A tryptophan, set beside a tyrosine in a loop, marked the binding site on the target, a DKNYY family protein from Bacteroidota. Against it stood a 66-residue minibinder. All structures were models, and all effects on binding were predicted by scoring them, not measured.

Target sequence: MKDFGNGFTLVDKSIYRYDSETFTSLKKVIDYDSFELVEAYKDKTFYFKDRNRVYVTSYMCTPSVIEGANPKTFKVIDTEEGIGFDGNNYYWYQETLPYDYSKAEKYNEYYVRVGQQVFFFTIFVDGADADTFSIIWQNIARDKDSLFFKGVKEPLVDIDTFKMVPGCFDDFHLDQSHTYYAANKDNVYFINTISRGLKKLSGVKPAEFSVKIVDERLYGLTPKGYYYFGIKKKGDIPQ

Starting binder, the first working design: MIIVRVDKDGVYIHTSDGFQPNPDQEYDEENDILTAYVKDGDEKYVVRIDFKKGNPTVTIEKIDDE

Modelled complex:
């Protein structure tokens, strides 16, 4: 019946994205006569509104009402990050940003600087020195004193010589692409960005450690055996 | 309502109480499955993300426990 674009259609008070019904939890809330897509941008985030409310949905996400957003003035101001603005507040998904987005300076897609504060998405990064803050890899960052991992300070890691181990960043489609190894002068660490795991590998000397990718799997190599998924194994890596 | 985003580098959960990039969670290293325990107001959810299938799959289950 009505086509909003980007695969969204309305048929008899049922909204579909392609062949799958969506907005089902909001069927009794939506004012269908005024319901419209605010902005079609990429296939990440879609903001809708009616005369009364602003809504958000995204790929793999359940639609939500954005409480407090003004549907009369709401617009999308950053299509790469999915940021809305209604003249008073900035919005990211269903959340009001805790900072003035127009003053944010991006370090990358995860971290921003606002004045002397650093944020990981919408979360204030406590203890970060914005003037010396820099990105190591994606959601892993540092300042002059500390490592930060998914917005949380890791105070027990000596940052001075900390580096990702070379070879972890090859553009292979790894079966477990969220895992890495890192080292400083004294220790080797296994990193899992999903679990926010940072595991010191006991007894491993950085000078004797390397990585290898075989059949899309990342292995850590030592003279005494190997590591897979941060777990020590005896013998030679599987071929 | 909760919103679960899965990226190549993390799982990020939005709740009515705010964004939770580091939820209370368990990780099954053998099967590459993340299980996160999330509150949305007074409601409790278990979120499972299975990474072994090439494209992560997500299940969200409301808990009626005490």
């Amino acid at each position: 019946m009505k086509d909003f674009g980007n695969g969204f259609t309305l048929v008899d008070k049922s909204i579909y994205r392609y062949d799958s019904e969506t907005f089902t939890s909001l069927k009794k809330v939506i004012d269908y006569d005024s319901f419209e897509l605010v902005e079609a941008y990429k296939d990440k985030t879609f903001y809708f509104k009616d005369r009364n409310r602003v809504y958000v949905t995204s790929y793999m996400c359940t639609p939500s009402v954005i409480e407090g957003a003004n549907p009369k003035t709401f617009k999308v101001i950053d299509t790469e990050e999915g940021i809305g603005f209604d003249g008073n507040n900035y919005y990211w998904y269903q959340e009001t940003l805790p900072y003035d987005y127009s003053k944010a300076e991006k370090y990358n897609e995860y971290y921003v600087r606002v004045g002397q504060q650093v944020f990981f998405f919408t979360i204030f990064v406590d203890g970060a020195d914005a003037d010396t803050f820099s990105i190591i890899w994606q959601n892993i960052a540092r300042d002059k004193d500390s490592l930060f991992f998914k917005g949380v300070k890791e105070p027990l890691v000596d940052i001075d010589t900390f580096k990702m181990v070379p070879g972890c960043f090859d553009d292979f489609h790894l079966d477990q692409s969220h895992t890495y190894y890192a080292a400083n002068k004294d220790n080797v660490y296994f990193i899992n960005t999903i679990s926010r795991g940072l595991k010191k590998l006991s007894g491993v000397k950085p000078a004797e450690f390397s990585v290898k990718i075989v059949d899309e799997r990342l292995y850590g190599l030592t003279p005494k055996g190997y590591y897979y998924f941060g777990i020590k194994k005896k013998g030679d890596i599987p071929q | 309502m909760i919103i679960v985003r899965v990226d190549k580098d993390g799982v990020y959960i939005h709740t009515s109480d705010g964004f939770q990039p580091n939820p209370d969670q368990e990780y099954d290293e053998e099967n590459d499955i993340l299980t996160a325990y999330v509150k949305d107001g007074d409601e409790k959810y278990v979120v499972r993300i299975d990474f072994k299938k090439g494209n992560p799959t997500v299940t969200i289950e409301k808990i009626d426990d005490e």

Replacements always refer to the binder, and each mutant was made from and compared with the working design, the best so far.

Gly18Tyr+Tyr27Gln scored far below the starting design and could not be placed reliably on the target. Loop residue Gly18 had only grazed target Glu95, whereas Tyr27, in the third strand, had hydrogen-bonded to target His178 and packed against Asn192, Ser195 and Phe229. Glutamine can hydrogen-bond but offers no ring for packing, though either replacement could have been responsible.

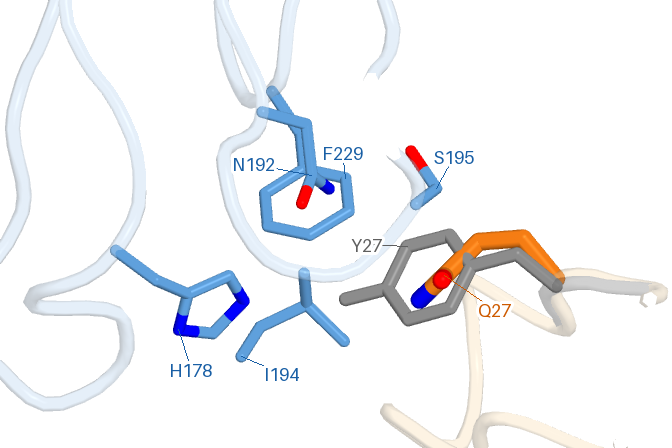
Tyr27Gln, laid onto the earlier pose near target His178, Asn192 and Phe229, with the old side chain gray, the new one orange and target residues blue. Dashes in these pictures mark polar contacts in a single prediction; the text follows the consensus of the predictions, so the two can differ.

With Tyr12Glu+His14Asn, computed binding fell steeply and the pose became uncertain. Both positions lay in the second strand. Tyr12 had rested on target Phe120, Phe121 and Lys150 and hydrogen-bonded to Asn139; His14 had rested on target Trp92 and Tyr93 and hydrogen-bonded to Glu95. Smaller polar groups probably covered this aromatic surface poorly.

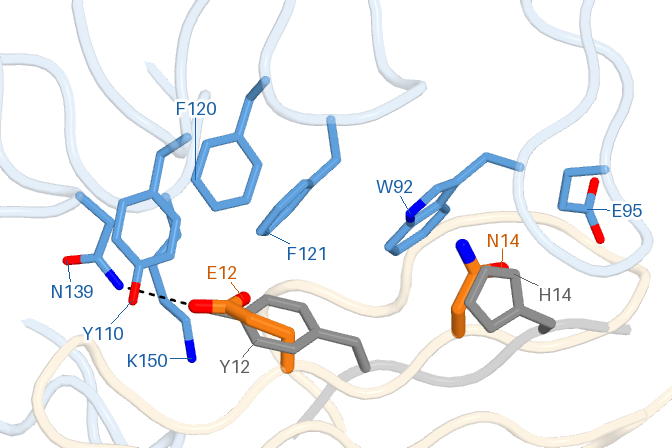
Tyr12Glu+His14Asn among target Trp92, Glu95, Phe120 and Phe121.

Met1Gln+Gly18Phe+Tyr27Trp+Glu29Thr scored far lower, with no dependable model of the complex. Met1 had packed on target Thr62, and both Tyr27 and Glu29 on target Phe229. Tryptophan kept position 27 aromatic but enlarged it, and phenylalanine added bulk at 18; their effects could not be separated from the rest.

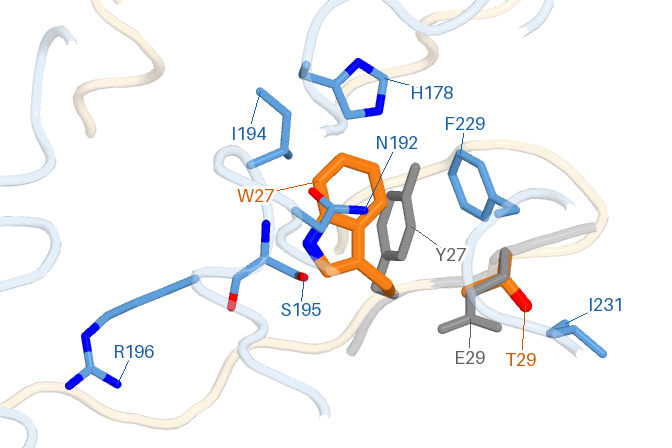
Tyr27Trp+Glu29Thr, laid onto the earlier pose beside target His178, Asn192 and Phe229.

Arg5Phe lowered computed binding and left the pose in doubt. In the first strand, Arg5 had lain against target Trp92 and Tyr93. Aromatic faces often attract a positive side chain, and in this background a neutral ring apparently did not compensate.

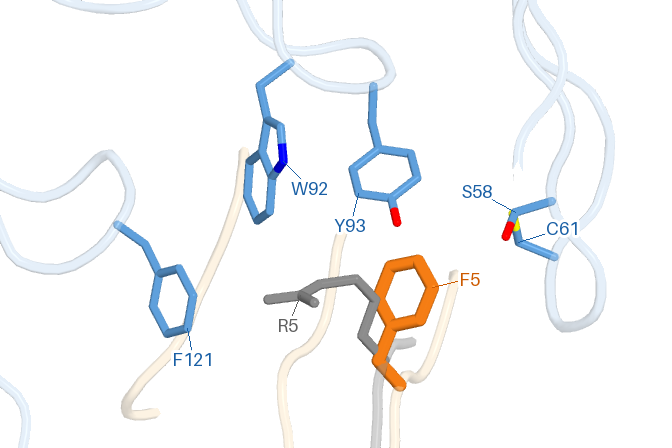
Arg5Phe near target Cys61, Trp92 and Tyr93.

Tyr12Lys scored far below the working design, and no convincing pose emerged. The replacement removed the ring that had met target Phe120 and Phe121 and the hydroxyl suited to target Asn139. It may also have brought a positive charge near target Lys150.

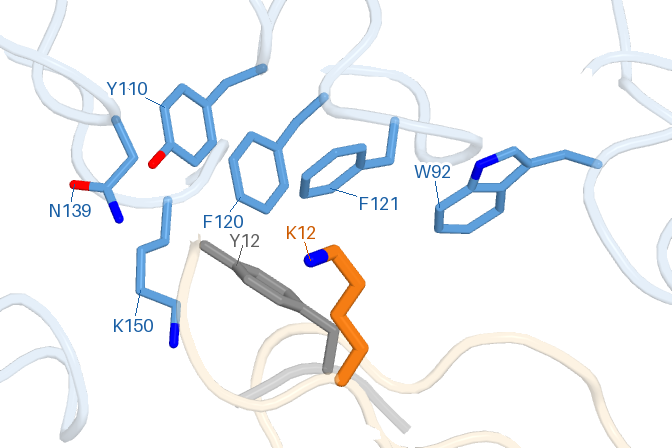
Tyr12Lys beside target Phe120, Phe121, Asn139 and Lys150.

For Tyr27Thr+Asp32Leu+Phe51Val+Pro56Val, computed binding dropped sharply, without a settled pose. Tyr27 and the fourth-strand Asp32 had both hydrogen-bonded to target His178, Phe51 had packed on target Ile194, and Pro56 had made no lasting contact. Losing rings and polar partners together plausibly weakened this side of the interface.

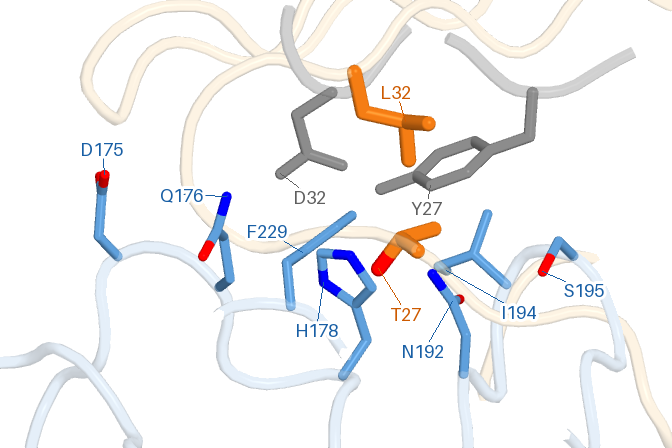
Tyr27Thr+Asp32Leu, laid onto the earlier pose near target His178, Ile194 and Phe229.

Ile3Ser+Arg5Phe+Leu34Tyr+Asp42Gly scored above the starting design and became the working design. Ile3 had packed on target Cys61 and Gln94; Ser3 instead hydrogen-bonded to the backbone of target Thr62, while Phe5 took up packing on Cys61. Tyr34, in the fourth strand, kept the contact with target Ile194 and extended it to Ser195. Position 42 remained without steady contact. Elsewhere, binder His14 gained packing on target Glu95, and binder Asp32 lost its bond to target His178.

Since Arg5Phe alone had been unfavorable, its companions mattered. Perhaps the small serine made room for the ring, but no mutant isolated that pairing.

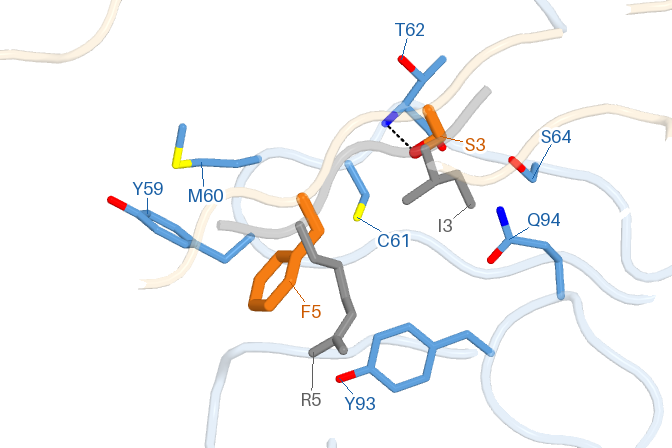
Ile3Ser+Arg5Phe against target Cys61, Thr62, Tyr93 and Gln94.

Asn22Tyr sent computed binding far down and made the placement unreliable. From its loop, Asn22 had hydrogen-bonded to the backbone of target Lys150. A short amide suits such a close approach, which the longer tyrosine probably could not reproduce.

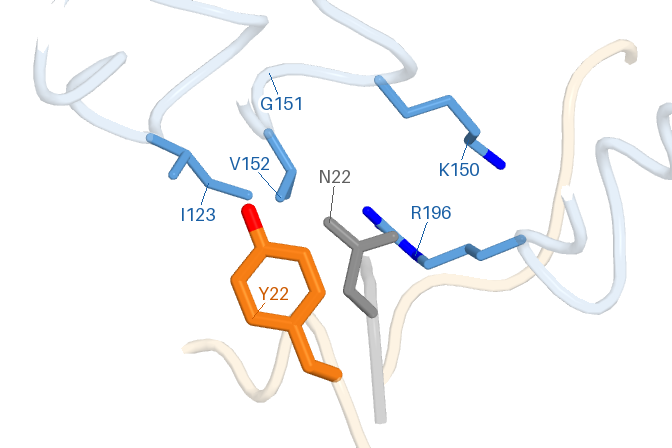
Asn22Tyr near target Lys150, Val152 and Arg196.

Tyr27Pro scored below the working design. Tyr27 had bonded to target His178 and packed on Asn192, Ile194 and Ser195, and proline held none of these contacts. New backbone hydrogen bonds, from binder Ile2 to target Thr62 and binder Val6 to target Tyr59, evidently did not compensate. Proline, lacking an amide hydrogen, may also have disturbed the strand.

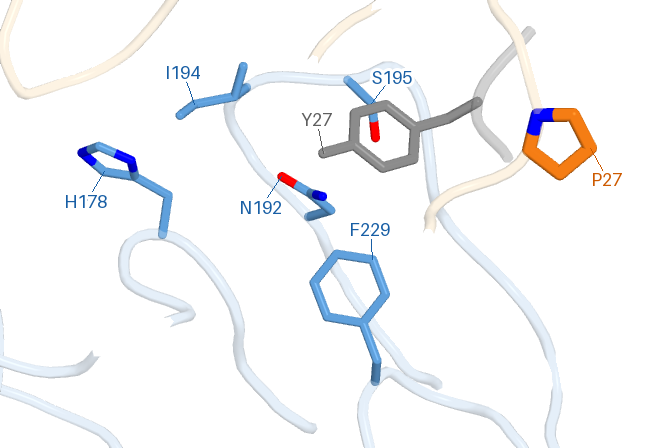
Tyr27Pro opposite target His178, Asn192, Ile194 and Ser195.

Computed binding went down with Tyr12Val, whose pose was uncertain. Valine suits a strand and is hydrophobic, but it was probably too short to reach target Phe120, Phe121 and Lys150 as tyrosine had.

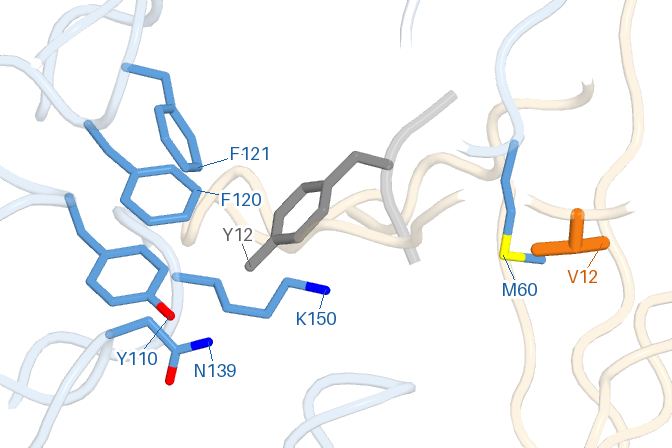
Tyr12Val, laid onto the earlier pose near target Phe120, Phe121 and Lys150.

Ser3Tyr+Phe5Ala+Lys8Arg+Glu29Asp scored far lower and gave no trustworthy pose. It altered both the serine bonded to target Thr62 and the ring on target Cys61, and shortened the side chain lying on target Phe229. Lys8 had only brushed the target around Gln138, so the other replacements were likelier, though unproven, causes.

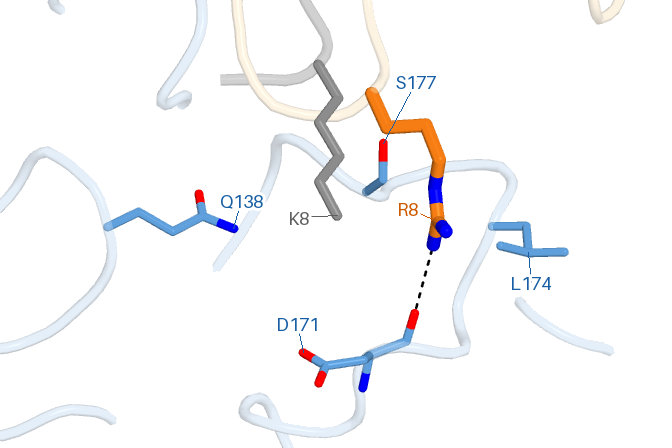
Lys8Arg near target Gln138, Asp171, Leu174 and Ser177.

Gly18Asp caused a large fall in computed binding, and the model lost a definite pose. Aspartate would have placed a negative charge near target Glu95. Yet tyrosine and phenylalanine here had also appeared in low-scoring mutants, so the loop may simply have needed glycine's small size or backbone freedom.

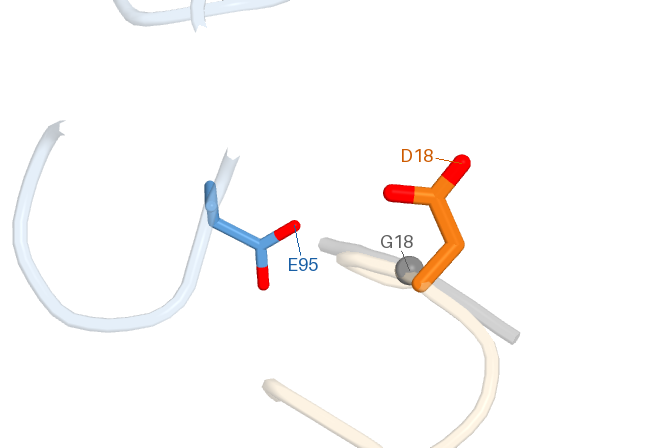
Gly18Asp, laid onto the earlier pose beside target Glu95.

Ser3Glu+Glu30Asn scored far below the working design, with its placement unresolved. Ser3 had bonded to the backbone of target Thr62, and loop residue Glu30 had packed on target Ile231. A longer, charged group at position 3 may have fitted poorly, although the shortening at 30 could also have contributed.

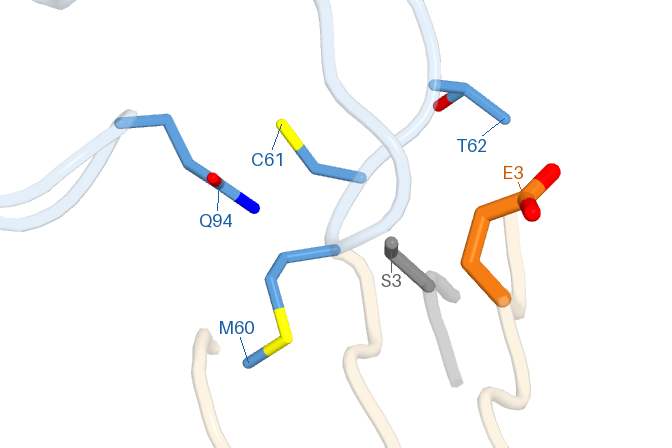
Ser3Glu beside target Cys61, Thr62 and Gln94.

Under Asp9Met+Pro21Asp+Tyr27Arg+Glu30Ile, computed binding plunged and no firm pose remained. Asp9 had hydrogen-bonded to target Tyr110 and Gln138, which methionine is poorly equipped to do. Pro21 had packed on target Phe120 and Ile123, an unpromising setting for aspartate. The ring at 27 and the glutamate on target Ile231 also went, leaving no single cause.

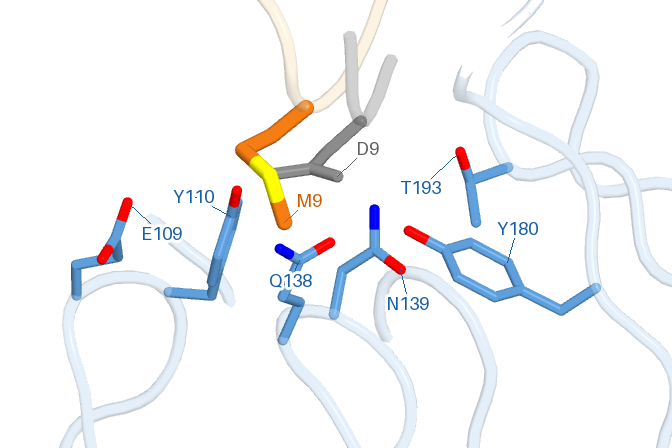
Asp9Met, laid onto the earlier pose near target Tyr110, Gln138 and Asn139.

Tyr27Phe+Asp32Asn raised computed binding and was carried forward. Phe27 packed on target His178 instead of hydrogen-bonding to it, and still met Asn192, Ile194 and Ser195. Asn32, like the aspartate before it, only grazed His178. Binder Glu29 gained packing on target Phe190 and a bond to Asn192, while binder Asp9 lost bonds to target Tyr110, Asn139 and Thr193. The hydroxyl at 27 was thus dispensable here, and a six-membered ring seemed the useful feature, though removing the charge at 32 may have helped.

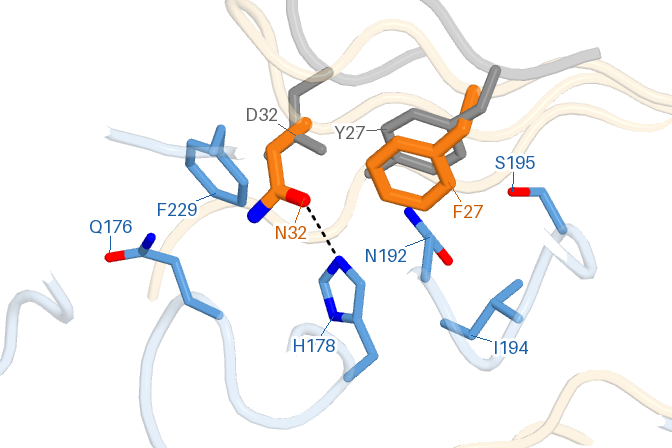
Tyr27Phe+Asp32Asn near target His178, Asn192, Ile194 and Ser195.

Lys8Pro scored higher and gave the new working design. Both lysine and proline packed on target Phe172, so the contacts did not explain the gain. Proline may have stiffened the loop between the binder's first two strands.

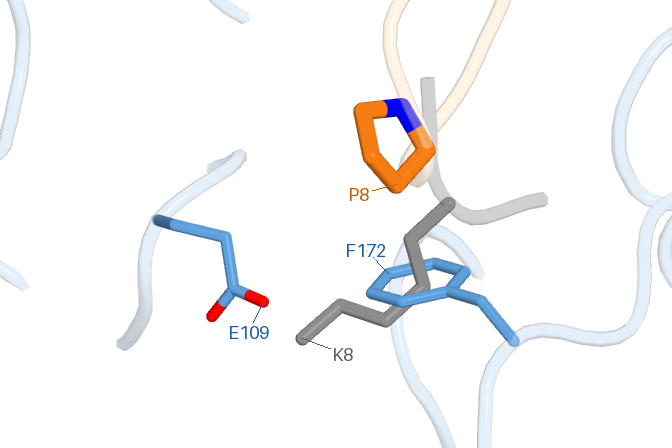
Lys8Pro beside target Glu109 and Phe172.

Tyr12Lys, made in this background, scored above the working design and was kept. Tyr12 had by then packed only on target Phe121, whereas Lys12 met Trp92, Tyr93 and Phe121. Binder Pro56 gained packing on target Leu174, while binder Ser3 lost its bond to target Thr62 and Pro8 its contact with target Phe172.

The same replacement had scored far lower in the starting design. There, the tyrosine had more to lose, and Arg5 already lay on target Trp92 and Tyr93. With that arginine gone, lysine plausibly supplied a long, positive side chain to the same rings.

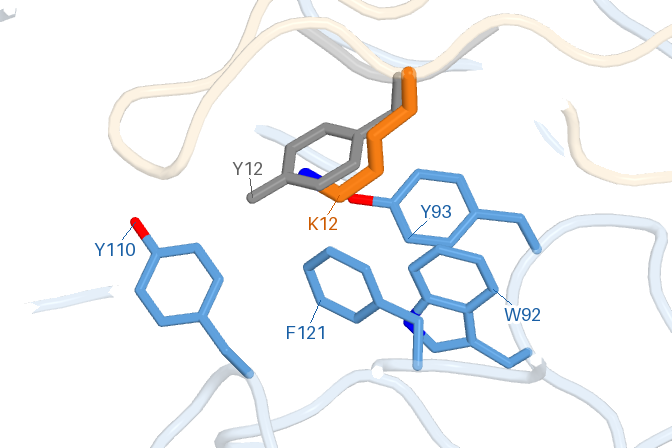
Tyr12Lys among target Trp92, Tyr93, Tyr110 and Phe121.

Phe19Tyr+Gln25Leu+Glu26Leu+Tyr34His drove computed binding far down, leaving no credible pose. Loop residue Phe19 had nestled among target Trp92, Glu95, Phe121 and Ile123, where an added hydroxyl may not have fitted. Leucine could not preserve the side-chain bond from Gln25 to the backbone of target Ser195, which Glu26 had merely brushed. Histidine offered target Ile194 a smaller ring than Tyr34. Their separate effects remained unknown.

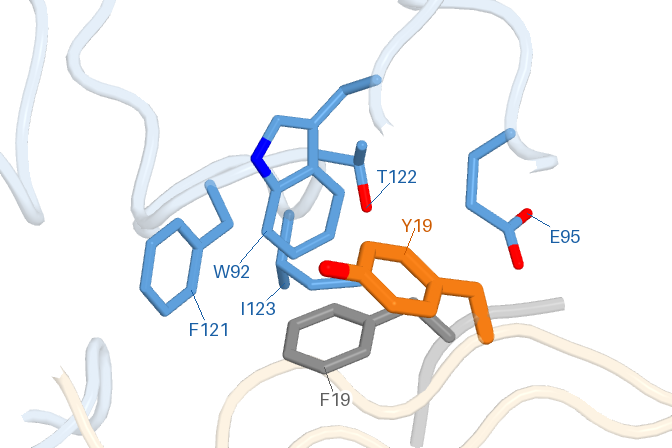
Phe19Tyr, laid onto the earlier pose among target Trp92, Glu95, Phe121 and Ile123.

The best design overall carried Ile3Ser+Arg5Phe+Lys8Pro+Tyr12Lys+Tyr27Phe+Asp32Asn+Leu34Tyr+Asp42Gly. It scored far above the start, and its interface was predicted with confidence.

Final sequence: MISVFVDPDGVKIHTSDGFQPNPDQEFDEENNIYTAYVKDGGEKYVVRIDFKKGNPTVTIEKIDDE

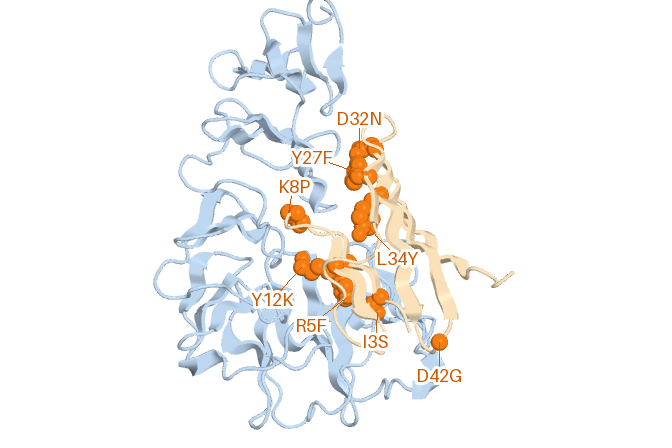
The whole final complex, with the target pale blue, the binder pale orange and side chains differing from the start as orange spheres.

The predictions favored a binder that covered two patches of the target. Around target Trp92, Tyr93, Phe120 and Phe121, they favored binder His14, Phe19 and Pro21, with a long side chain at 12, where lysine served only after other replacements. Beside these, a small hydroxyl at 3 accompanied a ring at 5 on target Cys61. Around target His178, Asn192 and Ile194, they favored phenylalanine at 27, with aromatic support from binder Tyr34 and Phe51. Binder Asn22 and Gln25 supplied amides to the target backbone, Glu29 bonded to target Asn192, and proline suited loop position 8.

The predictions argued against giving Gly18 a side chain, putting a bulky ring at 22, shortening position 12 or removing the aromatic ring at 27. They also cautioned against judging a replacement in only one background, since the outcomes at positions 5 and 12 depended on the rest of the binder.